A nanobody against a Capnocytophaga canimorsus SprT-like domain-containing protein

This site on the SprT-like domain-containing protein of Capnocytophaga canimorsus mixes hydrophobic helix surfaces, an exposed strand backbone and charges of both signs. A binder has to cover the nonpolar parts while making up for the water it strips from the polar ones. Nothing here is measured: structures and outcomes alike are computational predictions.

Target sequence: MKDTFFIRLLNDVLKRDKLEKHLKKVIAYTFEQMEKYEVDYTLFFTKSRRYKGCCFGATKKIALVLTYGRSNFYYNLADVKNTILHEIAHAVVGVRYGHRKEWQDKAREMGVTWTKKYRR

Starting nanobody: QVQLVESGGGLVQAGGSLRLACIASGRILSFGLMAWFRQAPGKEREFVAAINWVIDKTYYGESVKGRFTISRDNAKNTVYLQMNRLKPEDTAVYFCAAGVYYTRRYYRPENYNFWGQGTQVTVSS

Predicted starting complex, target first:
Amino acid sequence: MKDTFFIRLLNDVLKRDKLEKHLKKVIAYTFEQMEKYEVDYTLFFTKSRRYKGCCFGATKKIALVLTYGRSNFYYNLADVKNTILHEIAHAVVGVRYGHRKEWQDKAREMGVTWTKKYRR
Amino acid sequence: QVQLVESGGGLVQAGGSLRLACIASGRILSFGLMAWFRQAPGKEREFVAAINWVIDKTYYGESVKGRFTISRDNAKNTVYLQMNRLKPEDTAVYFCAAGVYYTRRYYRPENYNFWGQGTQVTVSS
């Protein structure tokens, strides 16, 4: 793992605008929800143009994608919270289920919203 | 290229105090957690204290609760460990550690990606 990449990413974000407050809210919410749903995953931030978040069951990590400048991802707290719950639902039911019924049932119970049509 | 450098160790009589500092070559706000661990000769590395900068939450090992205080100074990129009412059993090499991950498992050394070289603390009777 290239840990220096993640540090550089956060250093850039923390130098710019008022994103520190936003990141604090995102991290605090994530741990609050992990406690509520009794999962103990590790959170880290990364960069991607394809995904908003990802759940890694084998290593018990959740990645959140930081977007800066042109994306409102971490400026739009509601969308980030929804992404966090989406990934926590994977942690709760097990990543092997993907977005099948097991995930969908739990995600709906948790208040997660999605527009993509998933098979049952 | 991340470096953590500890300072402030030394010899002190039991009941005395020391303040350790850990200076990071990058912004400490970039780390999910920063912590102090210690290791006495012939023993396993033991968790001492950790700080989560996001929620300003601090955590302490049972053997140091009430005696040690972890704190930070963002402007100086430094994390401190104030060590009061020192006992001979506090004698150890103290290591500063930093992790890129945000985790509630602050007591586990494997969650820390960067480590300092350590500073010796010796508490005489």

Numbering is sequential along each chain and follows no antibody scheme. Mutations are always in the binder, and each trial is built on and compared with the working design, the best so far.

Trial 1. Carrying N52I, V54L, Y101E and Y102F, the binder is predicted to bind better than the starting design. In CDR2, I52 rests against target F31, which asparagine only grazed, and L54 trades target I27 for L14. In CDR3, E101 replaces a hydrogen bond to target K61 with a salt bridge. Binder F102 sheds a hydroxyl, which plausibly suits its place among target L10, I27, F31 and F45, and keeps its backbone hydrogen bond to target L43. All four mutations are kept, and their separate effects are unknown.

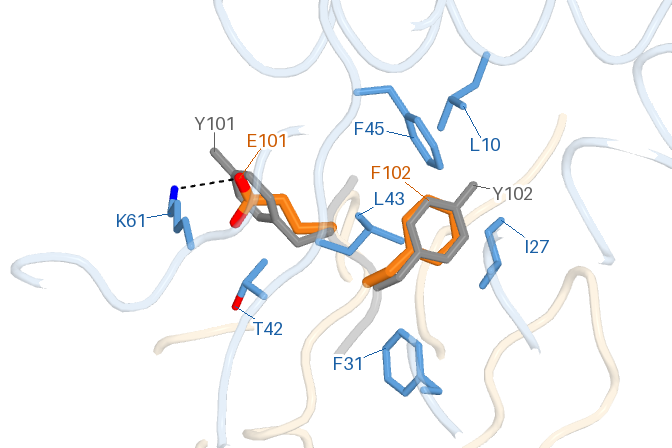
Y102F and Y101E (old side chains gray, new orange) with target residues in blue, including L10, F31 and K61. Only one of the repeated predictions is pictured each time, with dashes for its possible hydrogen bonds; some don't hold up in repeat predictions, and the text doesn't count them.

Trial 2. The T103S, R104N variant, modelled with the target, appears to be a weaker binder. In CDR3, R104 lies along target F31 and M34, pairs with E35 and bonds to the Y41 backbone. Short, neutral asparagine keeps only F31 of these and bonds to the target V39 backbone instead. Serine loses threonine's hydrogen bond to target T42, so either mutation could be responsible.

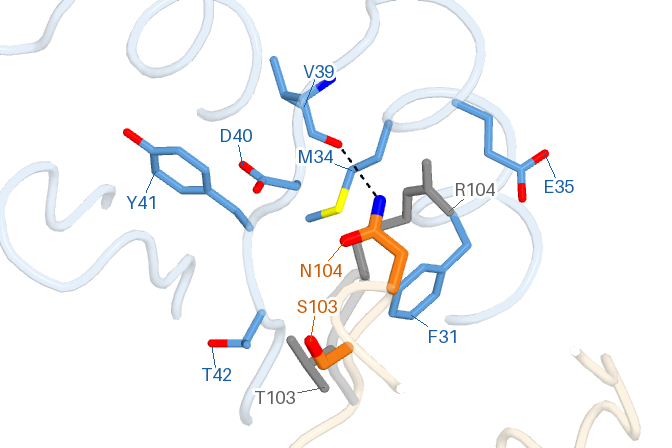
R104N and T103S with target F31, M34, E35 and T42.

Trial 3. For S30D, I52N, F102Y and N113Q, predicted affinity declines steeply. CDR1 position 30 gives up a hydrogen bond to target N11 and puts a negative charge near target E20, a likely repulsion. The reversions at 52 and 102 reduce hydrophobic packing, and Q113 moves from target D3 to M1.

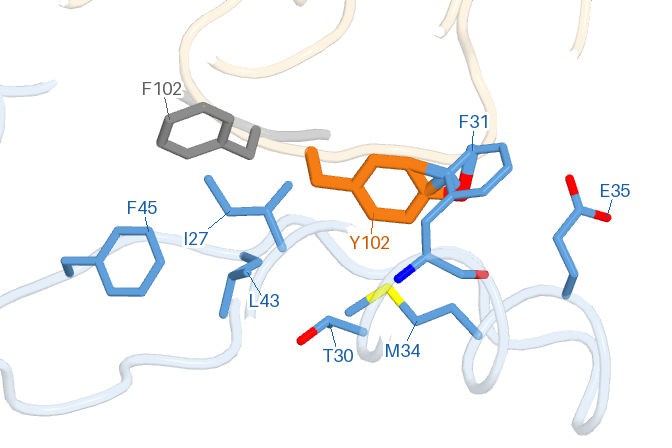
F102Y with target I27, F31, L43 and F45.

Trial 4. Introduce L54I and Y107S, and predicted binding declines. Isoleucine keeps leucine's partners and adds target I27, whereas serine in CDR3 loses the tyrosine's hydrogen bond to target D40. Binder R104 also slips from the backbone of target Y41 to that of V39. The contacts point toward Y107S, though neither mutation is tested alone.

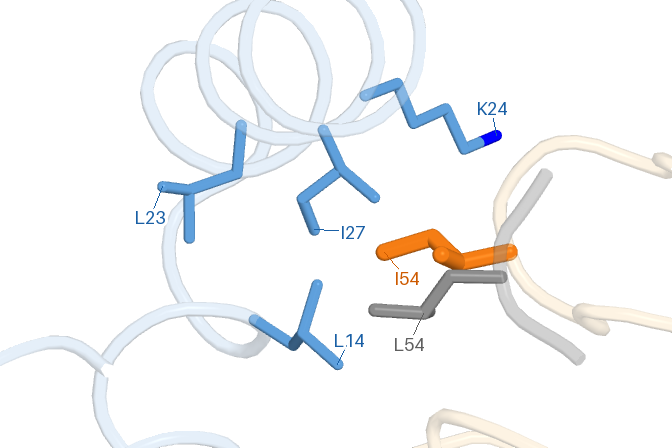
L54I with target L14, L23, K24 and I27.

Trial 5. Carrying L29I, I55T, K57R and R104S, the binder is predicted to bind far worse. It cannot be placed reliably on the target, so its new contacts are unknown. In the working design, L29 is peripheral, I55 covers target K24, I27 and A28, and K57 pairs with target E35. Small polar residues at 55 and 104 probably give up much of the packing.

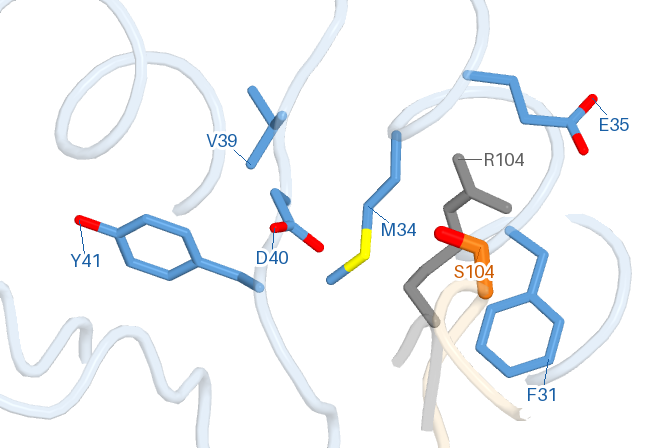
R104S with target F31, M34, E35 and D40.

Trial 6. Modelled in complex, the I55K, E101Y, R104H, Y107R variant seems a weaker binder. K55 leaves isoleucine's helical patch for target F31, H104 retains only packing against target E35, and R107 loses the bond to target D40. Y101 touches more of the target but forfeits the salt bridge to its K61. The added contacts apparently fail to offset the losses.

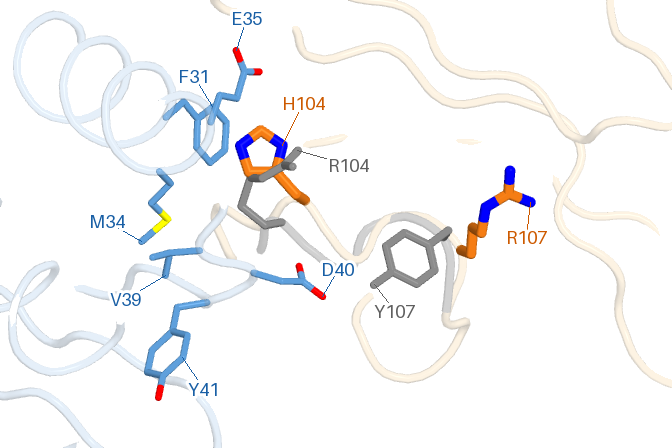
R104H and Y107R with target F31, E35, D40 and Y41.

Trial 7. For S30N and I52V, predicted affinity stays about level with the working design. Asparagine preserves serine's hydrogen bond to target N11, and valine still meets target F31. Both positions seem to tolerate a change of size that conserves their chemistry. Neither mutation is kept.

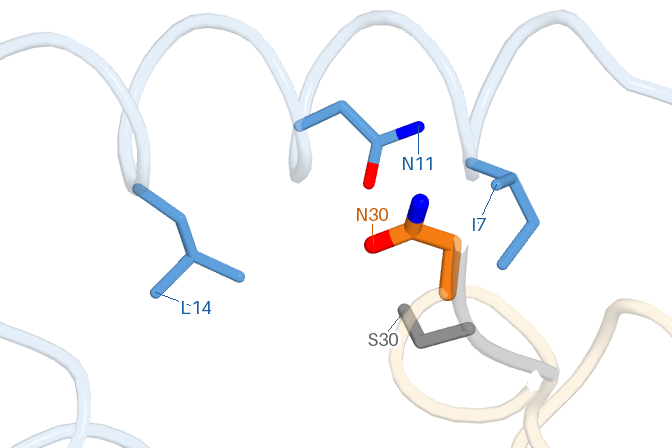
S30N with target I7, N11 and L14.

Trial 8. Introduce R27K and R105Y, and the result is a decline in predicted binding. CDR1 position 27 only skims the target with either residue. In CDR3, R105 hydrogen-bonds to target T42 and the backbone of D40, T59 and K60, while tyrosine merely leans on D40. Arginine's multiple hydrogen-bond donors probably suit these loop carbonyls.

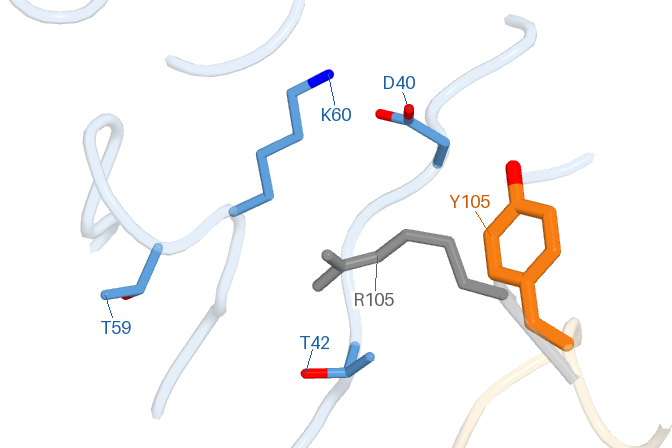
R105Y with target D40, T42, T59 and K60.

Trial 9. Carrying L54V, E101A, Y107P and N113D, the binder is expected to bind worse. Each mutation removes something: valine no longer reaches target L14, alanine cannot pair with target K61, proline drops the hydrogen bond to target D40, and aspartate drops the one to target D3. Their costs cannot be separated.

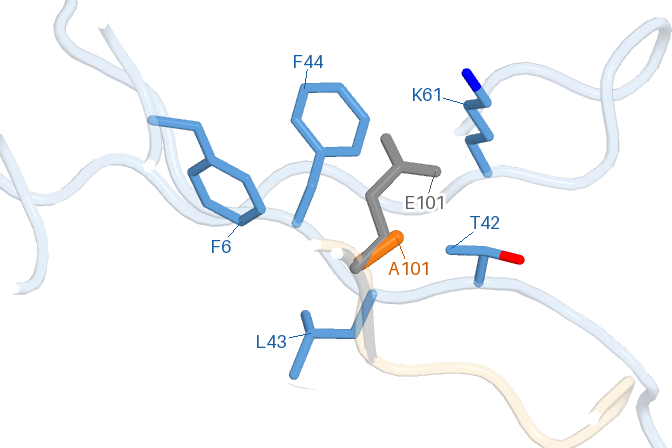
E101A with target F6, T42, L43 and K61.

Trial 10. The modelled L54Q, V100H, T103L, R105Y variant looks a far weaker binder. No dependable binding arrangement emerges, leaving only the old contacts as a guide. More polar residues replace those that cover target L14 and I7, while leucine and tyrosine replace the hydrogen-bond partners of target T42. Both kinds of mismatch may contribute.

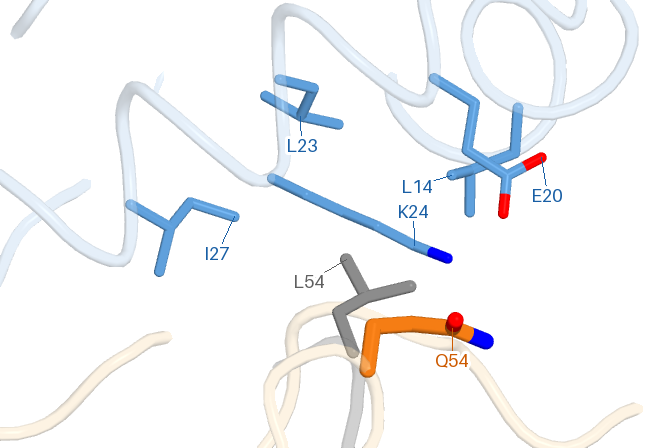
L54Q, laid onto the working design's pose, with target L14, E20, K24 and I27.

Trial 11. For V100Y and R108E, predicted affinity improves on the working design. In CDR3, tyrosine lies against target D3 and I7 just as valine does, and position 108 has no lasting target contact before or after. The contacts do not explain the gain, although a broader aromatic surface or the altered charge might. Both mutations are kept.

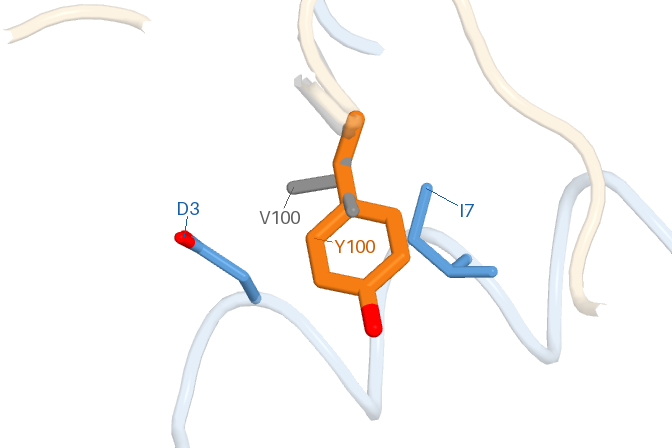
V100Y with target D3 and I7.

Trial 12. Introduce F102Y and R105G, and predicted binding falls. Tyrosine keeps the backbone bond to target L43 and most of phenylalanine's packing, losing target F45. Glycine abandons all of arginine's contacts with target D40, T42 and K60 and may loosen CDR3, making it the likelier cause.

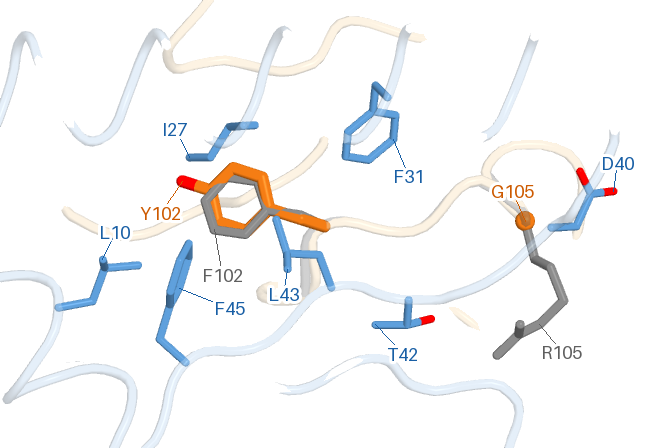
F102Y and R105G with target L10, F31, D40, T42 and F45.

Trial 13. Carrying I28T, S30Q, G99T and N113D, the binder is predicted to bind better. Where S30 by now only brushes the target, Q30 reaches target L14 and makes a backbone hydrogen bond to N11. D113 exchanges a glancing contact with target D3 for a salt bridge to K2, which it lacks in trial 9, suggesting that context matters. Positions 28 and 99 remain without stable target contacts. All four mutations enter the working design.

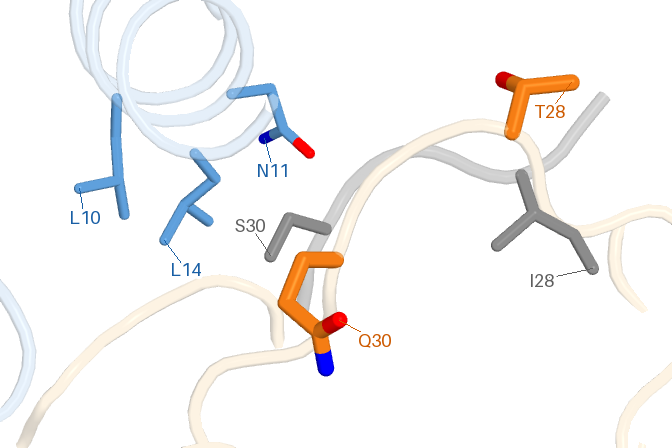
S30Q and I28T with target L10, N11 and L14.

Trial 14. The L29F, I52K, F102T, Y107S variant is modelled as a much weaker binder, and it shifts on the target. T102 holds target F31 but loses L10 and I27, probably being too small and polar for that patch. F29 lets go of target I7, R8 and N11, and S107 of target D40. A new salt bridge from binder K52 to target E35 does not appear to compensate.

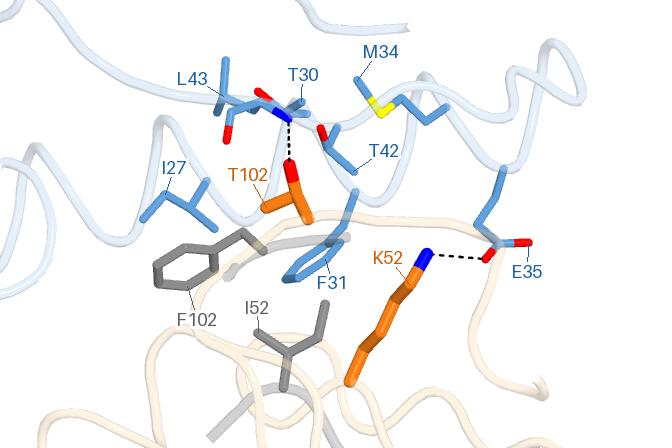
F102T and I52K with target I27, F31, E35 and L43.

Trial 15. For L54I, T103S, R105T and D113A, computed affinity declines. Isoleucine adds contact with target K24 and I27, but the smaller residues at 103 and 105 lose hydrogen bonds to target T42 and the D40 backbone. Alanine removes the salt bridge to target K2. As in trial 4, extra packing at 54 comes with polar losses elsewhere, which may outweigh it.

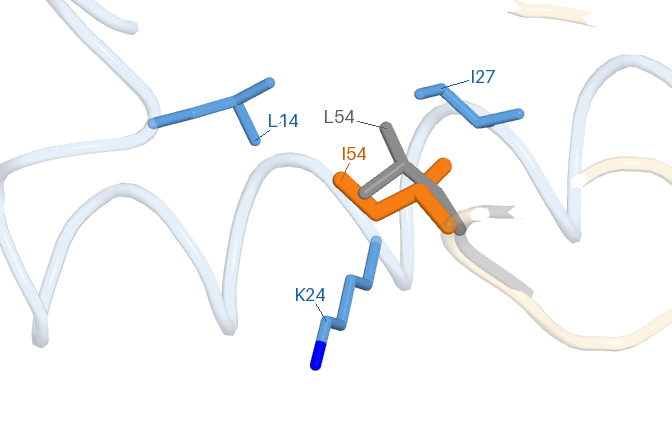
L54I with target L14, K24 and I27.

Trial 16. Introduce Q30T and T103Q, and predicted binding weakens. T30 hydrogen-bonds to target N11 but no longer covers L14. Q103 still bonds to target T42 but lacks threonine's close packing there. Since the hydrogen bonds survive, side-chain fit probably matters at one or both positions.

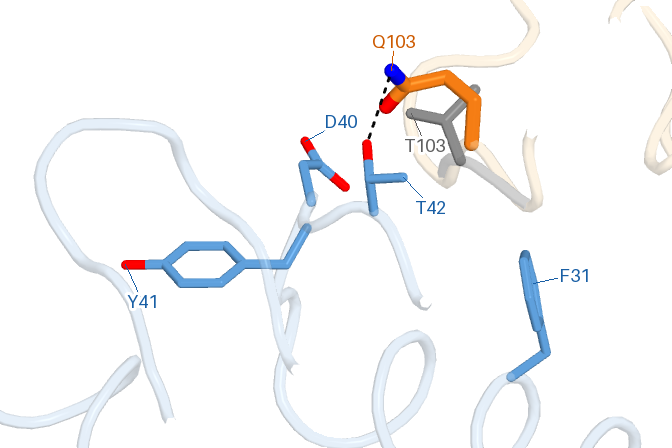
T103Q with target F31, D40, Y41 and T42.

The best design overall comes from trial 13 and is predicted to bind far better than the start, with a confidently modelled interface. It carries I28T, S30Q, N52I, V54L, G99T, V100Y, Y101E, Y102F, R108E and N113D.

Final sequence: QVQLVESGGGLVQAGGSLRLACIASGRTLQFGLMAWFRQAPGKEREFVAAIIWLIDKTYYGESVKGRFTISRDNAKNTVYLQMNRLKPEDTAVYFCAATYEFTRRYYEPENYDFWGQGTQVTVSS

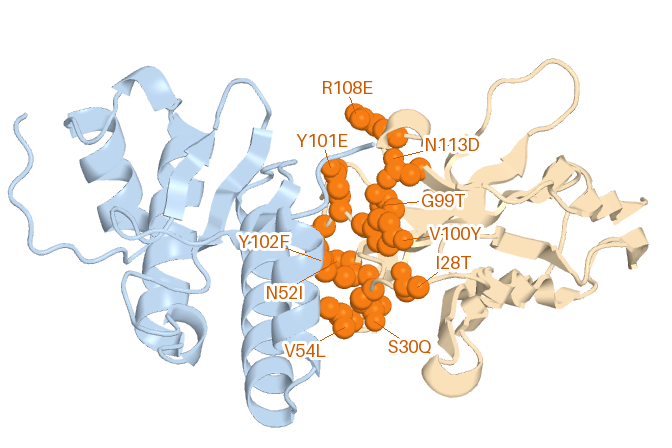
The whole final complex, with the target pale blue, the binder pale orange and side chains that differ from the start as orange spheres.

Against this target, the predictions favor a CDR3 that joins hydrophobic packing to backbone pairing. Binder F102 covers target L10, I27 and F31 while bonding to the L43 backbone. Beside it, threonine at 103, long arginines at 104 and 105, and tyrosine at 107 engage the target from D40 to T42. Along the helices, the favored binder residues are aliphatic at 29, 52, 54 and 55, with glutamine at 30 and tyrosine at 100. Binder K57 and D113 supply countercharges for target E35 and K2.

The predictions disfavor shortening the binder side chains at 102 to 105 or 107, making the hydrophobic CDR2 positions polar, and placing an acid near target E20. Every trial changes several residues, so these preferences are inferences from combinations, best supported where the same loss recurs.